A binder for this site on a bacterial bifunctional deaminase-reductase C-terminal domain-containing protein has to satisfy two kinds of chemistry at once. Acidic and basic side chains, which are costly to strip of water without a polar partner, lie among aromatic and aliphatic groups that favor burial. All structures and outcomes described here were computed rather than measured, and experiments might show different effects on binding.

The target sequence was: MSTSVLDMSVSLDGYVADSDDFLGGEDGERLHKWSEAEKDSGRLYEVAAGFRDEWTAAGAVLAGRRTAELMDHWGGDHAGLPIFVPSHRPPGPAARWGYPLVTYVLDGIESAMAQAKAAAGGKDVQVRGAYTAQRALEAGVLDEVQIHQIPVLLGRGRRLFDVLTKEIELEIVRVIDTPEATHIRYRVRR

The starting design, a 64-residue minibinder, was: MTIKEFLEKLKNTDYKSVTDDELLELREEYKAVQKQFRENPTSDNALVYQRIKFKYAKIYAHVQ

Predicted structure:
Amino acid sequence: MSTSVLDMSVSLDGYVADSDDFLGGEDGERLHKWSEAEKDSGRLYEVAAGFRDEWTAAGAVLAGRRTAELMDHWGGDHAGLPIFVPSHRPPGPAARWGYPLVTYVLDGIESAMAQAKAAAGGKDVQVRGAYTAQRALEAGVLDEVQIHQIPVLLGRGRRLFDVLTKEIELEIVRVIDTPEATHIRYRVRR
Amino acid sequence: MTIKEFLEKLKNTDYKSVTDDELLELREEYKAVQKQFRENPTSDNALVYQRIKFKYAKIYAHVQ
């Protein structure tokens, strides 16, 4: 069946963006540089291209409200993928009427994930947003965590995991080590 | 406009000076290039699309 996956670049000390958001600034550019490897970089390119293929093969997106709003809901779809937004409040005017592939789900993250997995049709559900990923972890609906650990200590920004209320055990499934990043895929243990 | 041409347009955009009308135009172009990507999702186009997403988000965030 569909697998829900958080895929996130992170500093060694756990930050995913600068203090204003995970999207902007030099910190965000540094954290994503590995994914931009060009063909003449050999294995670095092959690794980056492999992850780009994984991302392209997804079937749906589950995104936190803050992330979706900051990204303008990726213009209304994510390369044609439906987007599910768990939220306590209905969407704002632009999203409510302008984006037919965006669904705000008001009755909880379990419902949002079930709808996203149904829409994904056996393909992965990409989870976007650190807060929402943590809520999905605690609700037992996030299946896998994929981390691109960047060899940098930022000392500032938004932490990927800062609101968990309990220990959550992970199983290491795959490690790919490069000079630019250590890529680790984890399965969430029940 | 091609997906690579749109990326170059975004690279050459001074995000601090983008008006609301310019953002509306960029949004329509963004929708069009997402369709182009869906129709031809090569690894090279995925890289271009990834760069577009980050550049567009920076512009969008500043206009807000």
């Amino acid at each position: 069946m569909s697998t829900s996956v958080l895929d996130m670049s992170v500093s060694l000390d756990g930050y995913v963006a600068d203090s204003d958001d995970f999207l902007g600034g030099e910190d965000g550019e540094r954290l994503h540089k590995w994914s931009e490897a060009e063909k003449d970089s050999g294995r670095l390119y092959e690794v980056a291209a492999g992850f780009r293929d994984e991302w392209t093969a997804a079937g749906a997106v589950l995104a936190g409200r803050r992330t979706a709003e900051l990204m303008d809901h990726w213009g209304g779809d994510h390369a044609g993928l439906p987007i599910f937004v768990p939220s306590h409040r209905p969407p704002g005017p632009a999203a409510r009427w302008g984006y037919p592939l965006v669904t705000y789900v008001l009755d909880g993250i379990e419902s949002a994930m079930a709808q996203a997995k149904a829409a994904a049709g056996g393909k992965d559900v990409q989870v976007r947003g650190a807060y929402t990923a943590q809520r999905a972890l605690e609700a037992g609906v996030l299946d896998e965590v994929q981390i691109h650990q960047i060899p940098v200590l930022l000392g500032r920004g938004r932490r990927l995991f800062d609101v968990l209320t309990k220990e959550i055990e992970l199983e290491i499934v795959r490690v790919i080590d490069t000079p630019e990043a250590t890529h680790i895929r984890y399965r969430v243990r029940r | 406009m091609t997906i690579k041409e749109f990326l170059e347009k975004l690279k050459n955009t001074d995000y601090k000076s983008v008006t609301d009308d310019e953002l509306l135009e960029l949004r329509e172009e963004y929708k069009a290039v997402q369709k182009q990507f869906r129709e031809n999702p090569t690894s090279d186009n995925a890289l271009v699309y990834q760069r577009i997403k980050f550049k567009y988000a920076k512009i969008y965030a500043h206009v807000q």

The binder met the target through its second and third helices. Helix 2 formed salt bridges from Arg27 and Arg38 to target Asp72 and Asp77, while helix 3 ran from target Arg52 at its beginning to Met71 and Asp72 near its end. Each trial was made on the parent, meaning the best design up to that point.

The first trial, Ser43Val/Tyr60Leu, scored far below the parent. Ser43, at the start of helix 3, had hydrogen bonded to target Arg52, and Tyr60, near the other end, had rested against target Asp72. Both substitutions removed a hydroxyl group, but the variant could not be placed reliably on the target, and neither could be blamed individually.

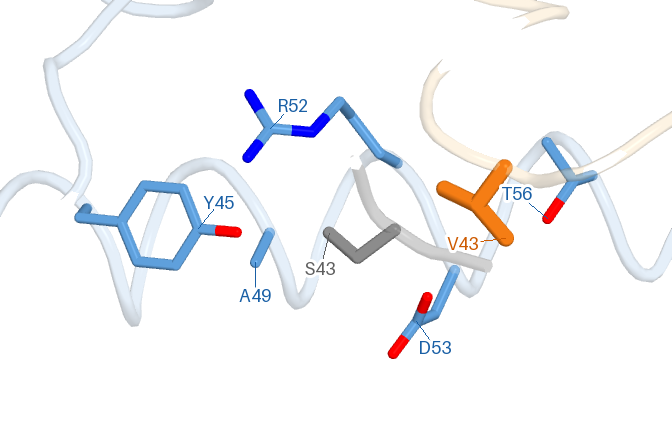
Ser43Val is shown near target Tyr45, Ala49 and Arg52, with the old side chain in gray, the new one in orange and target residues in blue. The close-ups each come from a single predicted structure, whose polar contacts are dashed; some don't hold up in repeat predictions, and the text doesn't count them.

Tyr60Leu alone, in trial 2, also scored far below the parent and left the binding mode uncertain. Leucine is shorter than tyrosine and wholly nonpolar, so this parent may have depended on the ring's contact with target Asp72.

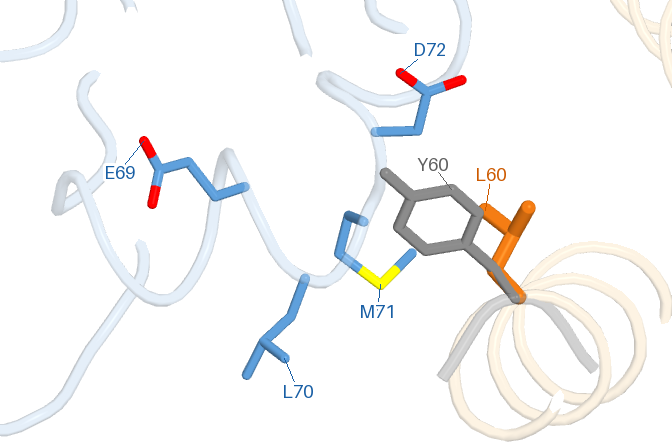
Tyr60Leu is shown beside target Leu70, Met71 and Asp72.

In trial 3, Ser43Val by itself scored far below the parent, again without a dependable pose. A valine side chain cannot hydrogen bond, which suggested that the polar link to target Arg52 helped to position helix 3 in the starting design.

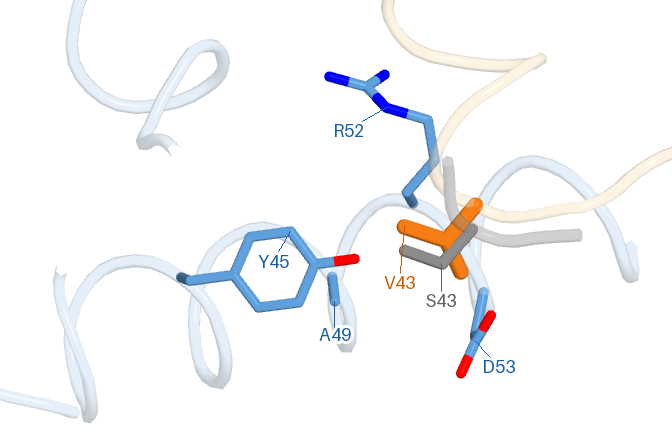
Ser43Val is shown with target Tyr45, Ala49, Arg52 and Asp53.

Trial 4 introduced Leu47His, which scored far below the parent. Leu47, on helix 3, had packed against target Glu36 and Arg52. A rigid, polar imidazole may have fitted there less well than leucine, although no reliable complex emerged to confirm this.

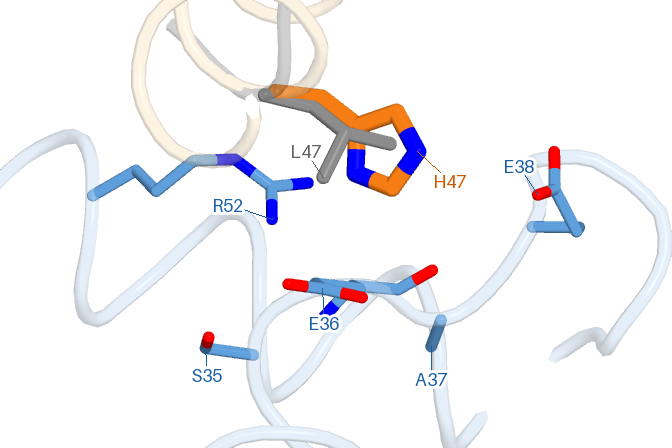
Leu47His is shown near target Ser35, Glu36 and Arg52.

With Arg51Gln/Tyr60Leu, trial 5 scored far below the parent. Arg51, midway along helix 3, had formed salt bridges with target Glu36 and Glu38, which neutral glutamine cannot reproduce. The placement was uncertain, but Tyr60Leu alone had done as much, so little could be learned about position 51.

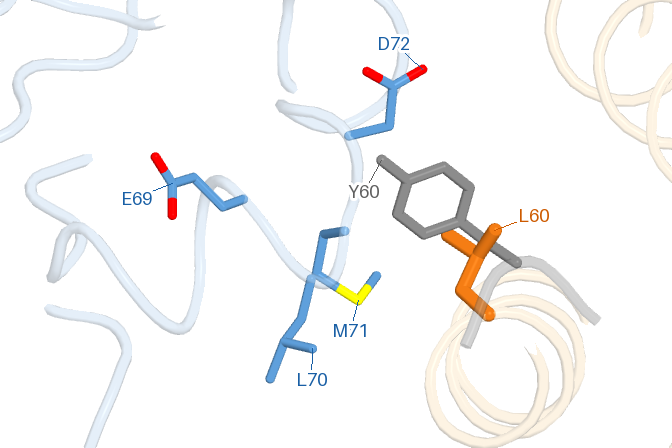
The Tyr60Leu substitution of trial 5 is shown with target Glu69, Leu70, Met71 and Asp72.

Trial 6 combined Tyr49Trp/Arg51Gln/Tyr60Leu and likewise scored far below the parent. Tyr49, also on helix 3, had lain against target Ala79 and hydrogen bonded to its backbone. Tryptophan is bulkier and presents its donor in a different position, but without a credible pose its effect could not be separated from the others.

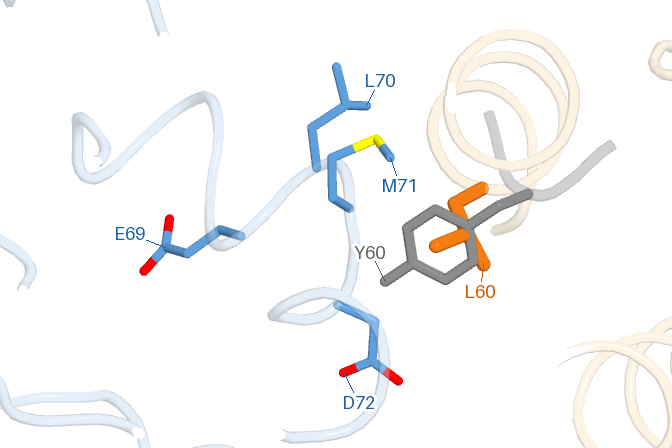
Target Leu70, Met71 and Asp72 are drawn beside the Tyr60Leu substitution of trial 6.

The Tyr49Trp/Tyr60Leu variant of trial 7 scored far below the parent. Here a complex could be examined: Leu60 had found target Met71 in place of Asp72, whereas Trp49 had no persistent partner. Binder Ser43 also lost its hydrogen bonds to target Arg52. New packing from Lys31 and Gln34 onto target Gly75 and Ala79 apparently did not make up for these losses.

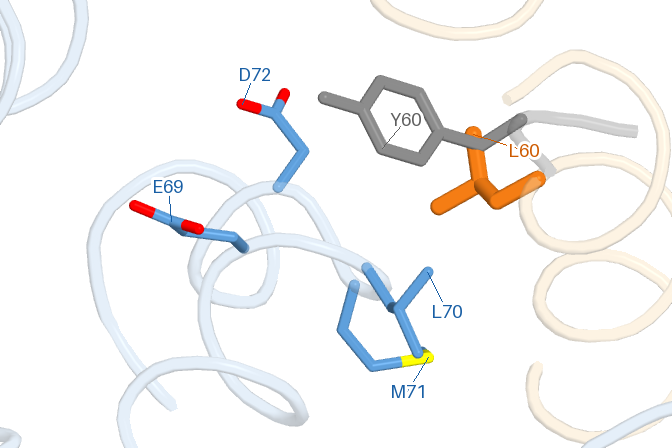
Tyr60Leu in trial 7 is shown next to target Met71 and Asp72.

In trial 8, Arg27Lys/Gln34Ser/Ser43Val scored far below the parent. On helix 2, lysine retained the charge with which Arg27 had engaged target Asp72, but serine was perhaps too short to replace the hydrogen bonds from Gln34 to the backbone of target Trp74 and Ala79. No trustworthy pose resulted, and Ser43Val alone could have accounted for that.

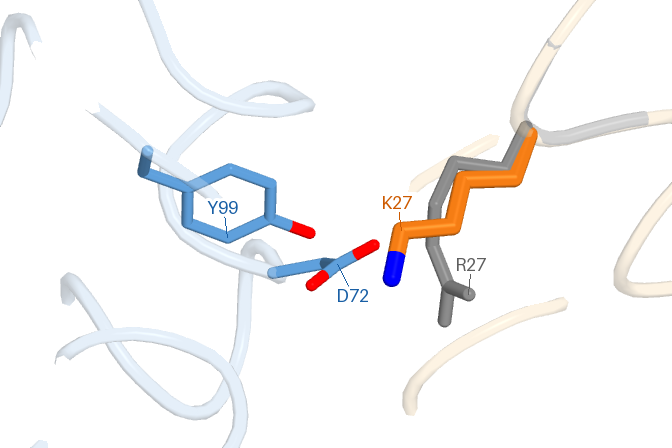
Arg27Lys is shown near target Asp72 and Tyr99, with the variant superimposed on the earlier design's pose.

Tyr49Trp/Arg51Gln, tested in trial 9, scored below the parent. Trp49 only grazed target Ala79, and Gln51 only brushed target Glu36. A backbone hydrogen bond and the salt bridges had thus been exchanged for marginal contacts, with some added packing of binder Gln34 on target Ala79.

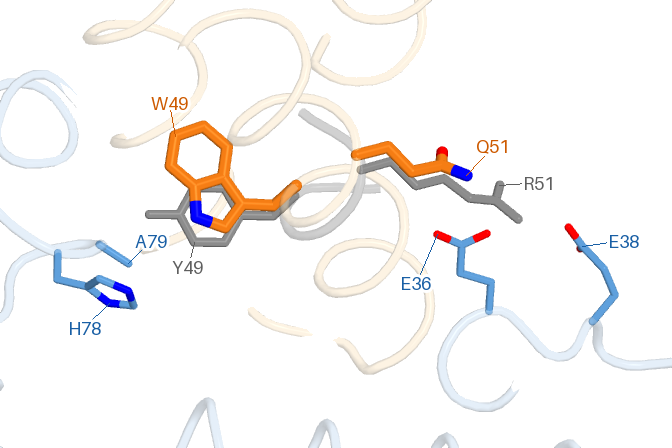
Tyr49Trp and Arg51Gln are shown with target Glu36, Glu38, His78 and Ala79.

Trial 10 isolated Arg51Gln, and it scored below the parent. The glutamine made no lasting contact with the target, so the likely cost was the loss of charge pairing with target Glu36 and Glu38.

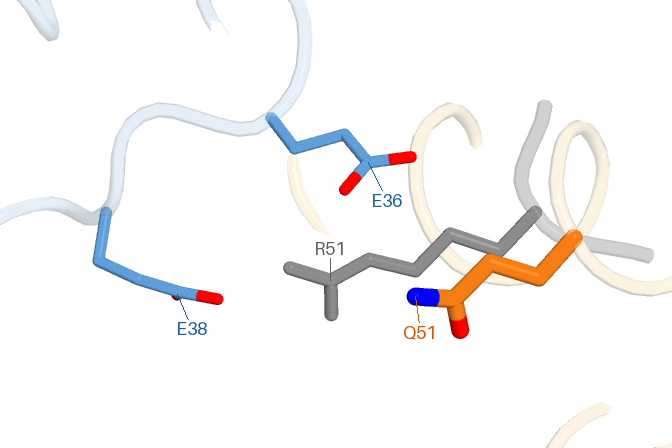
Arg51Gln is shown opposite target Glu36 and Glu38.

In trial 11, Arg51Gln/Lys53Glu scored above the parent and replaced it. Lys53, on helix 3, had packed on target Trp74 while sitting close to the like charge of target Arg128. Glu53 kept the Trp74 contact and added packing and a hydrogen bond to target His78, while Gln51 scarcely reached Glu36. Binder Phe37, Ala46 and Tyr49 now packed on target Trp55, although Tyr49 and Gln50 lost their hydrogen bonds to target Ala79 and Ser35. Since Arg51Gln alone had been unfavorable, the gain pointed to Lys53Glu, plausibly through relief of electrostatic repulsion.

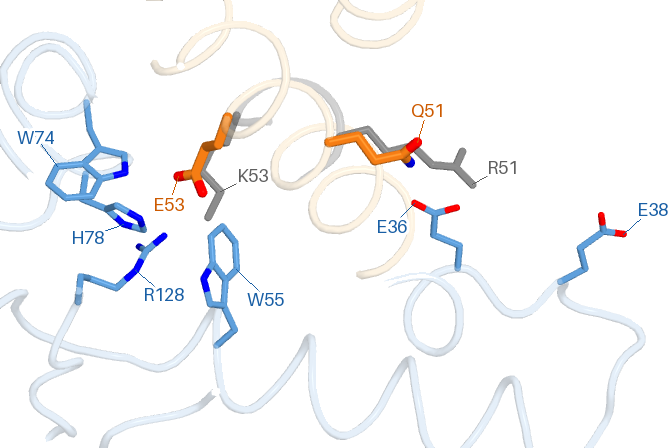
Lys53Glu and Arg51Gln are shown with target Glu36, Glu38, Trp55, Trp74, His78 and Arg128.

Trial 12 made Ser43Val on this new parent, scored above it and was carried forward. In place of the serine's hydrogen bonds, valine packed against target Tyr45, Ala48, Ala49 and Arg52, a largely nonpolar helical surface suited to a small branched side chain. Binder Lys31 gained hydrogen bonds to the backbone of target Trp74 and Asp77, while binder Asp44 lost its salt bridge to target Lys39. The contrast with trial 3 suggested that the hydroxyl became dispensable once the substitutions at 51 and 53 had changed how helix 3 was held.

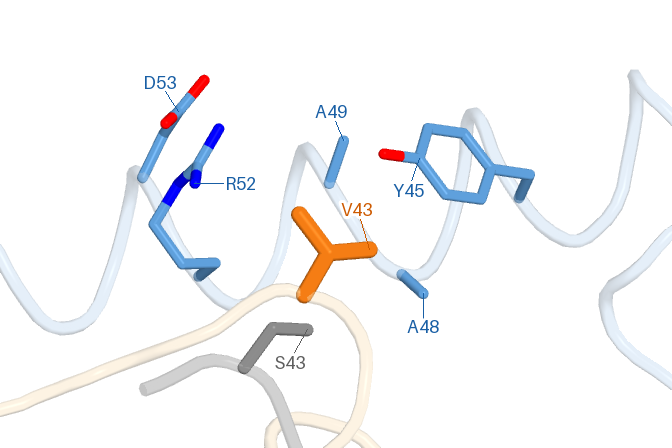
Ser43Val is shown among target Tyr45, Ala48, Ala49 and Arg52.

Arg27Lys/Tyr49Trp, in trial 13, scored far below the parent. Lys27 preserved the salt bridge to target Asp72 and a hydrogen bond to Tyr99, but lacked arginine's contacts with target Gly75 and Trp97. Trp49 gave up tyrosine's packing on target Trp55 and found no stable alternative. Binder Ala46 and Leu47 also lost contact with target Phe51 and Trp34, although the salt bridge from binder Asp44 returned. Either substitution could have contributed to the decline.

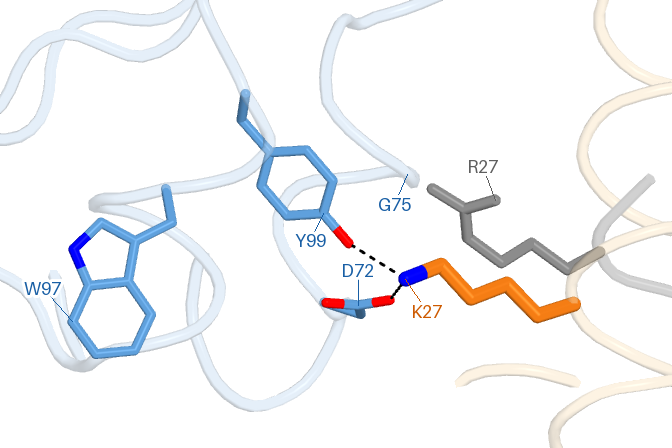
Arg27Lys is shown with target Asp72, Gly75, Trp97 and Tyr99.

Trial 14, Arg27Lys/Gln50Arg/Tyr60Leu, scored above the parent and became the new one. Gln50, on helix 3, had only packed on target Phe51. Arg50 kept that contact, added target Trp34 and reached target Asp7 to form a salt bridge, a setting that suits a long side chain with a charged tip. Leu60 moved from tyrosine's partners, target Leu70 and Asp72, to nonpolar Met71, and Lys27 retained only the salt bridge to Asp72. Binder Lys55 also paired with target Glu29. Arg50 offered an attractive explanation, but none of the substitutions was tested alone on this parent.

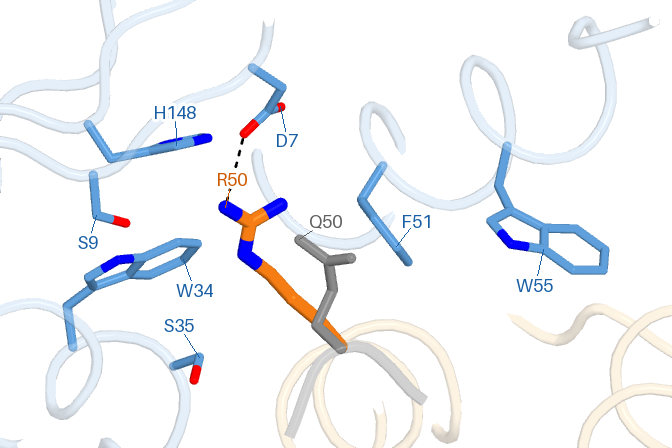
Gln50Arg is shown with target Asp7, Trp34, Phe51 and Trp55.

In trial 15, Pro41Ser/Asp44Tyr/Ala57Asp scored far below the parent, and its placement on the target was unresolved. Pro41, in the loop before helix 3, had packed on target Arg52 and Thr56, and serine would make that loop more flexible. On helix 3, tyrosine removed the charge that paired Asp44 with target Lys39, and aspartate put a charge where Ala57 had touched target Met71. Any of these might have been responsible.

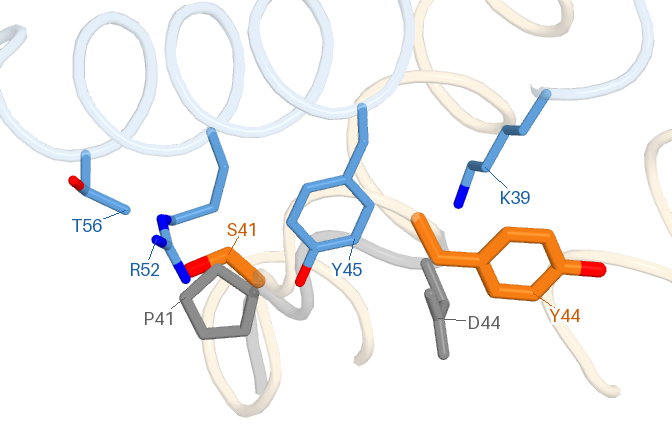
Asp44Tyr and Pro41Ser are shown near target Lys39, Tyr45, Arg52 and Thr56, with the variant overlaid on the earlier design's pose.

The best design overall was that of trial 14, which carried Arg27Lys/Ser43Val/Gln50Arg/Arg51Gln/Lys53Glu/Tyr60Leu. It scored far above the starting design, and its interface was predicted with confidence.

Its sequence was: MTIKEFLEKLKNTDYKSVTDDELLELKEEYKAVQKQFRENPTVDNALVYRQIEFKYAKILAHVQ

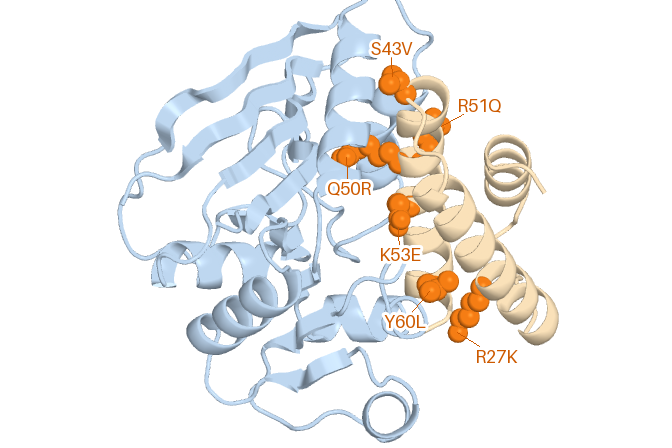
The final complex is shown with the target in pale blue, the binder in pale orange and the side chains that differ from the start as orange spheres.

Taken together, the predictions favored a binder that covered the target's nonpolar patches along helix 3. Val43 and Leu47 supplied aliphatic packing around target Ala48, Phe37 and Tyr49 supplied aromatic rings against target Trp55, and Tyr56, Ala57 and Leu60 gathered on target Met71. Complementary charges accompanied this packing: binder Lys27 with target Asp72, Lys31 with Asp77, Asp44 with Lys39, Arg50 with Asp7, and Lys55 and Lys58 with Glu29. Position 53 was better acidic than basic, perhaps mainly to avoid repulsion from target Arg128, since Glu53 was not among the final contacts.

The predictions argued against histidine at 47 and against changing Pro41, Asp44 and Ala57 together to serine, tyrosine and aspartate. Tryptophan at 49 also appeared only in poorer variants, though it was never tested alone. Finally, Val43, Gln51 and Leu60 each lowered the standing of the starting design yet belonged to the best one, so they were favored only in combination with other substitutions.